# Shaping a minibinder for a Bartonella DUF4926 protein

The binder covers a patch of strands and loops on a DUF4926 domain-containing protein from an unclassified Bartonella. This surface mixes nonpolar side chains with acidic ones, and the 94-residue minibinder meets it with strands and loops of its own.

Target: MKYKLFDIVVVLEDLETENLQKGERGTIIEIFSNPCIAYEVEFIDDRGVTFKQIPLLPTQISPWSSD

Starting binder: GNNPDDFTVFSVDVNGSKTVKVPSDDGDTEHEVTVEVVEDDGDVVVTITVDDSEESVTVAPGEERFVDIEDLRVYVERSDNLPNRIIAQVPPRN

All structures and outcomes here are computed predictions, untested by experiment. Each mutant is built from and compared with the current lead, the best design so far. Edits always name binder residues.

## 1. S79→G

Loop residue S79 hydrogen-bonds to target E30 and rests against E30 and F32. How does S79→G rate for predicted binding?

Beneficial, most likely, and it becomes the current lead. Glycine only grazes those residues, but the binder's D80 and N81 gain backbone hydrogen bonds to E30, and its S11 bonds to target E40. A more flexible loop may settle better around E30.

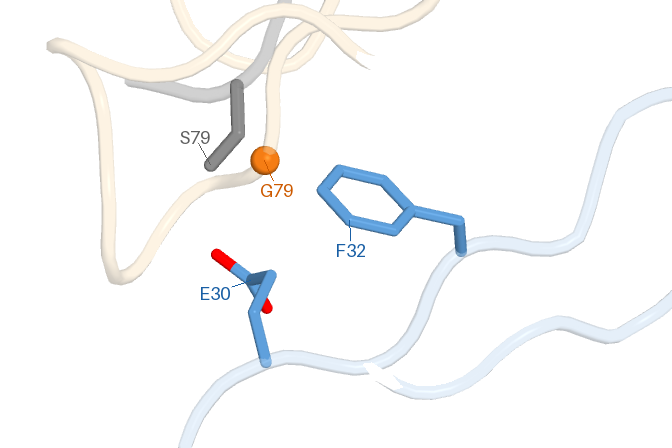
S79→G beside target E30 and F32, with the old side chain gray, the new one orange and target residues blue. Throughout, dashed lines are the polar contacts of just the one model drawn; a bond that most other predictions lack is treated as absent in the text.

## 2. G1→N and N81→K

G1 has no steady target contact, while loop residue N81 bonds to target E30 through both backbone and side chain. What's the verdict on this pair?

Unfavourable, with weaker predicted binding, so the current lead stays. N1 remains unengaged. K81 touches target L5 and keeps the backbone bond, but the side-chain bond disappears, as does binder S11's bond to target E40. These losses may explain the drop, though neither edit is tested alone.

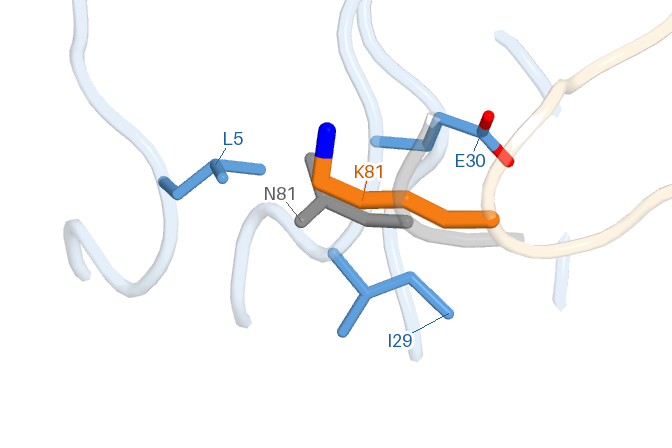
N81→K with target L5, I29 and E30.

## 3. D13→K, K18→R and Y75→W

All three lie on strands. D13 and K18 lack steady contacts, and Y75 leans on target P35. Gain, loss or no change?

A predicted gain, and all three carry forward. K13 stays unengaged, R18 forms a salt bridge with target E18, and W75 covers target N34 and P35. The charge pair and broader ring may outweigh the lost contacts of binder F7 with P35 and binder R85 with target Q53's backbone, but no single edit can be credited.

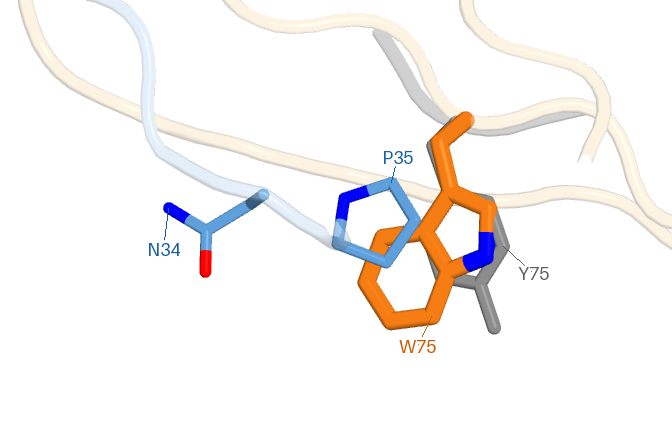
Y75→W with target N34 and P35.

## 4. E64→Q

Strand residue E64 sits against target N34. How does E64→Q rate?

Very harmful to predicted binding, so it is dropped. Q64 still touches N34, and binder F7 even regains target P35. The edit removes a negative charge, but the contacts don't explain the loss.

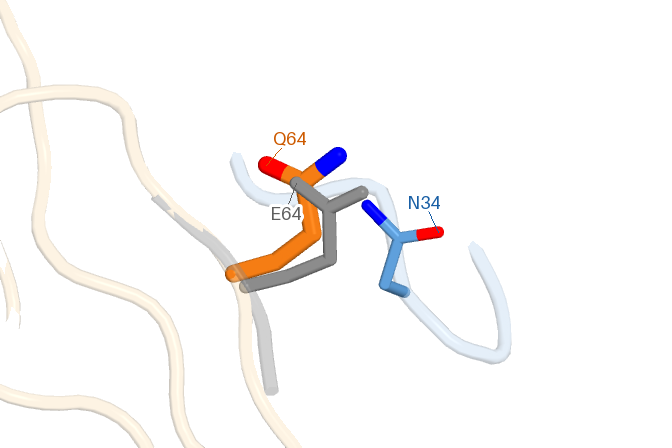
E64→Q beside target N34.

## 5. D5→N

In the current lead, loop residue D5 has no steady target contact. What's the verdict on D5→N?

Favourable: predicted binding improves, and the edit is kept. N5 hydrogen-bonds to target T59, and binder F7 returns to target P35. A neutral amide may sit more comfortably than an acid near this acidic protein.

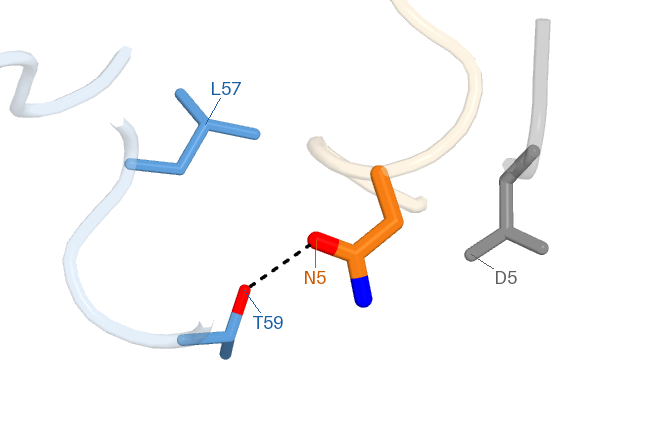
D5→N near target L57 and T59, with the old binder laid onto the new pose.

## 6. V9→N, F10→Q and G79→R

On the first strand, V9 rests on target P55 and F10 brushes it. G79 grazes target E30 and F32. Gain, loss or no change?

A large predicted loss, and the current lead stands. The binder docks differently, with N9 against target L5 and F6, and Q10 and R79 skimming F6. Losing nonpolar side chains or loop flexibility could each unsettle the original fit.

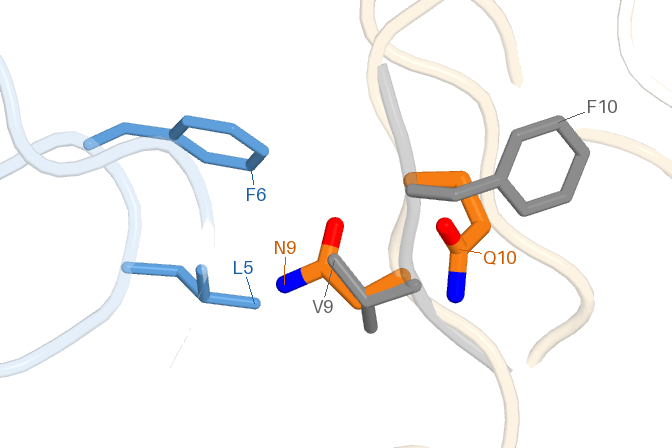
V9→N and F10→Q near target L5 and F6, with the old binder laid onto the new pose.

## 7. R85→K

Strand residue R85 forms a salt bridge with target E40 and lies against Q53. How does R85→K rate?

Very harmful, most likely, and it is discarded. The mutant cannot be placed on the target with confidence. Lysine keeps the charge, so arginine's reach and flat, hydrogen-bonding tip probably matter too.

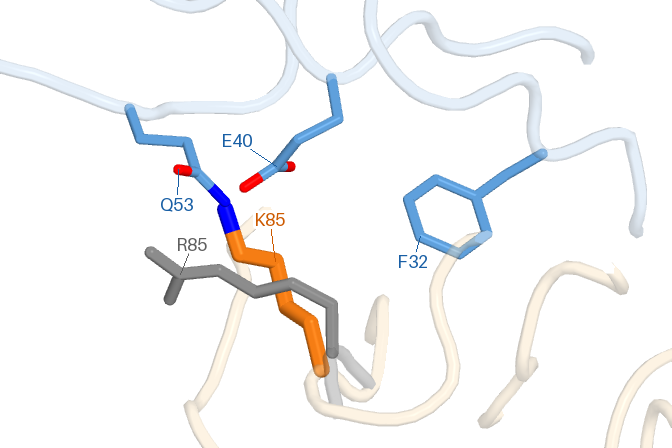
R85→K near target F32, E40 and Q53, with the mutant laid onto the earlier pose.

## 8. F7→H and E77→M

Loop residue F7 touches target P35 and C36. Strand residue E77 lies on target F32 and bonds to the backbone of S33 and N34. What's the verdict?

Unfavourable, with much weaker predicted binding, so neither is kept. No reliable docking emerges. Methionine cannot replace glutamate's hydrogen bonds and histidine is more polar than phenylalanine, so either could be responsible.

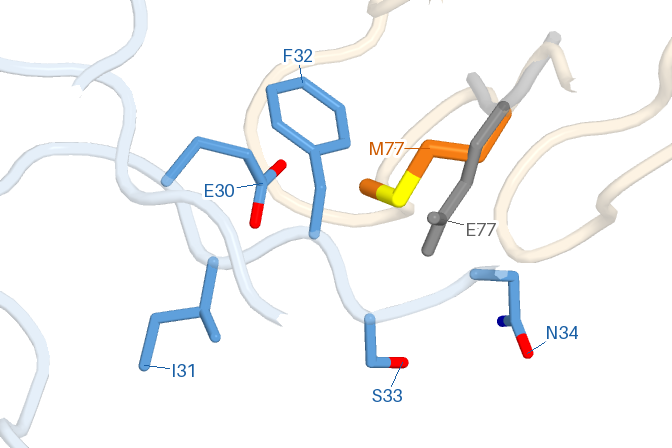
E77→M near target E30 through N34, with the mutant laid onto the earlier pose.

## 9. E77→K and I87→E

E77 grips the backbone of target S33 and N34, while strand residue I87 sits on target F32 and P55. Gain, loss or no change?

A large predicted loss, leaving the current lead in place. K77 bonds only to N34. E87 keeps both neighbours but brings negative charge near target E40, probably causing repulsion. Binder S11, D80 and Q89 each lose a hydrogen bond.

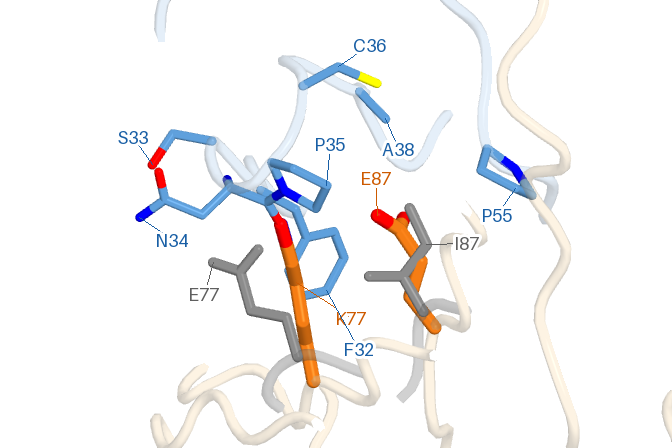
E77→K and I87→E with target F32 through C36, A38 and P55.

## 10. P4→Y, E77→D and R85→E

Loop residue P4 touches target C36, E77 bonds to the target's backbone, and R85 pairs with target E40. How does this set rate?

Very harmful to predicted binding, and all three are dropped. Y4 extends to target P58 and T59, but the shorter D77 loses its backbone bonds. E85 faces like charge at E40, as does binder D80 at target E30. Repulsion and broken bonds plausibly outweigh the added packing.

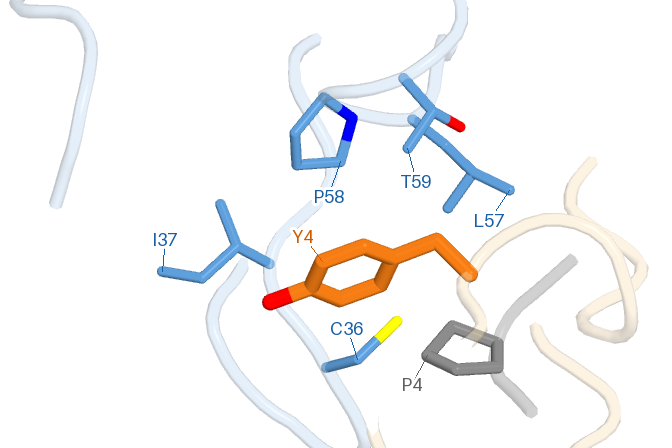
P4→Y with target C36, I37, L57, P58 and T59.

## 11. L82→I

Loop residue L82 lies against target I29 and E30, and its backbone bonds to E30. What's the verdict on L82→I?

Unfavourable: predicted binding weakens, so leucine stays. I82 keeps those contacts and adds target E40, which leaves the decline unexplained.

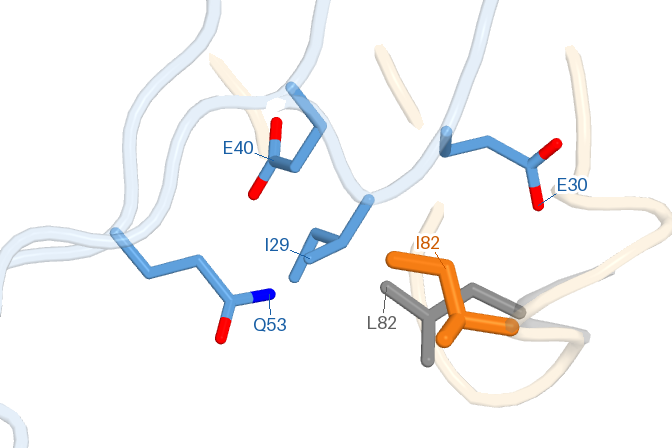
L82→I with target I29, E30, E40 and Q53.

## 12. I87→K

I87 spans target F32 and P55. Gain, loss or no change from I87→K?

A large predicted loss, and the edit is rejected. K87 keeps F32 but loses P55, although binder N81 gains a bond to target I29's backbone. A charged side chain probably suits this nonpolar spot poorly.

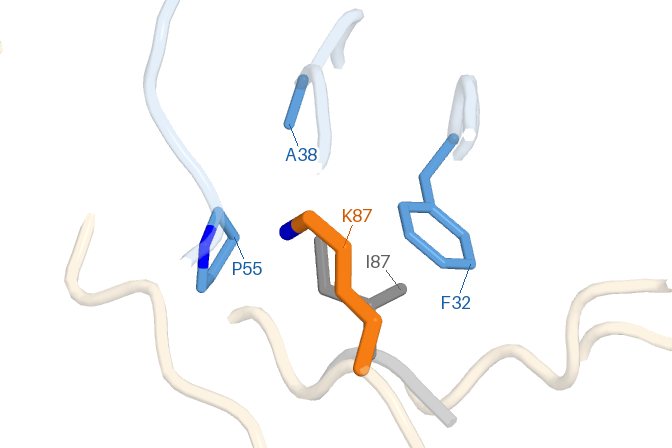
I87→K with target F32, A38 and P55.

## 13. F10→G, E64→Q and R85→Y

F10 brushes target P55, E64 touches target N34, and R85 pairs with target E40. How does this trio rate?

Very harmful, most likely, so the current lead holds. The binder's placement becomes uncertain. E64→Q already fares badly alone, tyrosine cannot form the salt bridge, and glycine may loosen the strand.

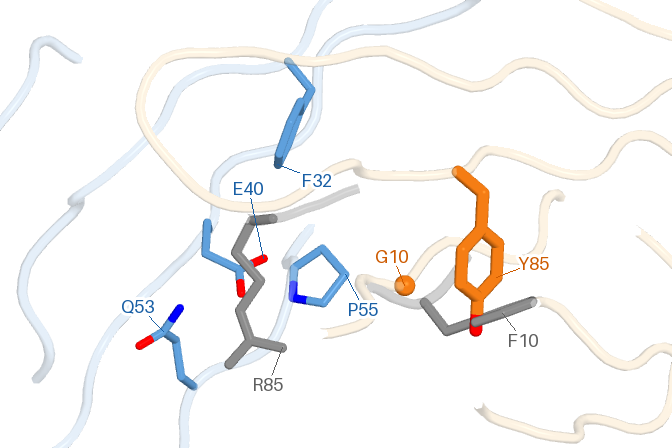
R85→Y and F10→G near target F32, E40, Q53 and P55, with the mutant laid onto the earlier pose.

## 14. V9→L, E77→V and I87→M

V9 and I87 share target P55, while I87 and E77 share target F32. What's the verdict on these edits?

Unfavourable, with far weaker predicted binding, and none is retained. No dependable binding arrangement appears. Valine cannot make E77's hydrogen bonds, and the longer L9 and M87 may fit poorly.

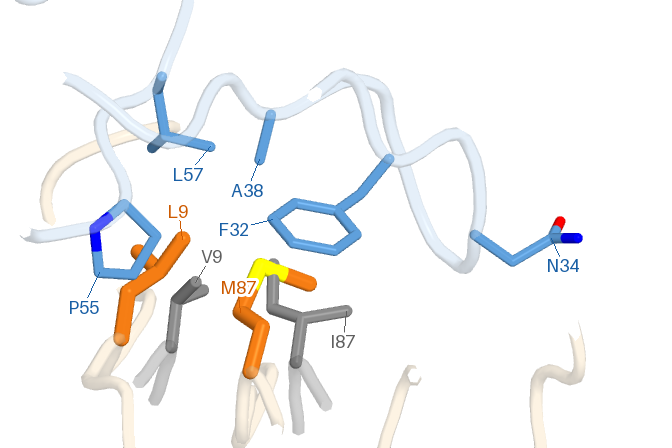
V9→L and I87→M with target F32, N34, A38, P55 and L57.

## 15. I87→M

Here only I87, resting on target F32 and P55, changes. Gain, loss or no change?

A predicted loss, so isoleucine stays. M87 keeps both contacts, but binder S11 leaves P55, binder R85 leaves target Q53, and binder R18 loses its salt bridge. Isoleucine's compact, branched shape seems to matter beyond being nonpolar.

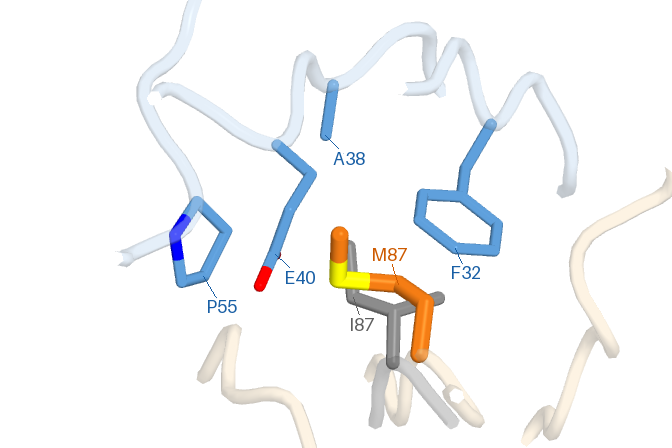
I87→M with target F32, A38, E40 and P55.

## 16. V45→F and Q89→W

Both lie on strands. V45 has no steady contact, while Q89 touches target P35 and bonds to the backbone of N34 and C36. How does this pair rate?

Beneficial to predicted binding, and both are kept. F45 stays unengaged. W89 gives up the hydrogen bonds but covers target P35, C36, A38 and L57. Binder N2 gains P35 and binder P4 gains L57, while binder F7 leaves C36. The broad ring is a plausible cause, though it is never tested alone.

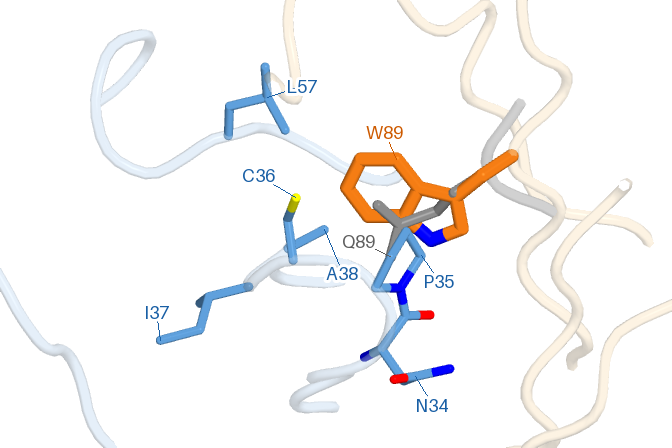
Q89→W with target N34 through A38 and L57.

## What this target wants

The best design carries D5→N, D13→K, K18→R, V45→F, Y75→W, S79→G and Q89→W. Its interface is confidently modelled, and its predicted binding is far better than the starting binder's.

Final binder: GNNPNDFTVFSVKVNGSRTVKVPSDDGDTEHEVTVEVVEDDGDVFVTITVDDSEESVTVAPGEERFVDIEDLRVWVERGDNLPNRIIAWVPPRN

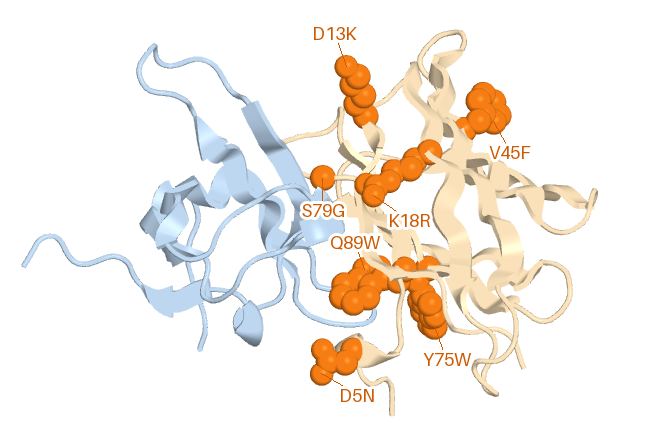
The final complex, with the target pale blue, the binder pale orange and changed side chains as orange spheres.

The predictions favor nonpolar cover over the target's central patch: binder I87 on F32 and P55, V9 on P55, and F7, W75 and W89 around P35. Both tryptophans arrive alongside other edits, so their individual worth is less certain.

Around that patch, they favor specific polar partners: binder R85 for target E40, E77 for the S33–N34 backbone, E64 beside N34, and perhaps R18 for target E18. Glycine at binder position 79, followed by a loop retaining N81 and L82, suits target E30, and asparagine is preferred to aspartate at binder position 5.

They disfavor charge at binder position 87 and acidic side chains facing target E40. Even the conservative edits R85→K, E64→Q, L82→I and I87→M weaken predicted binding, so similar chemistry is no safe substitute at those positions.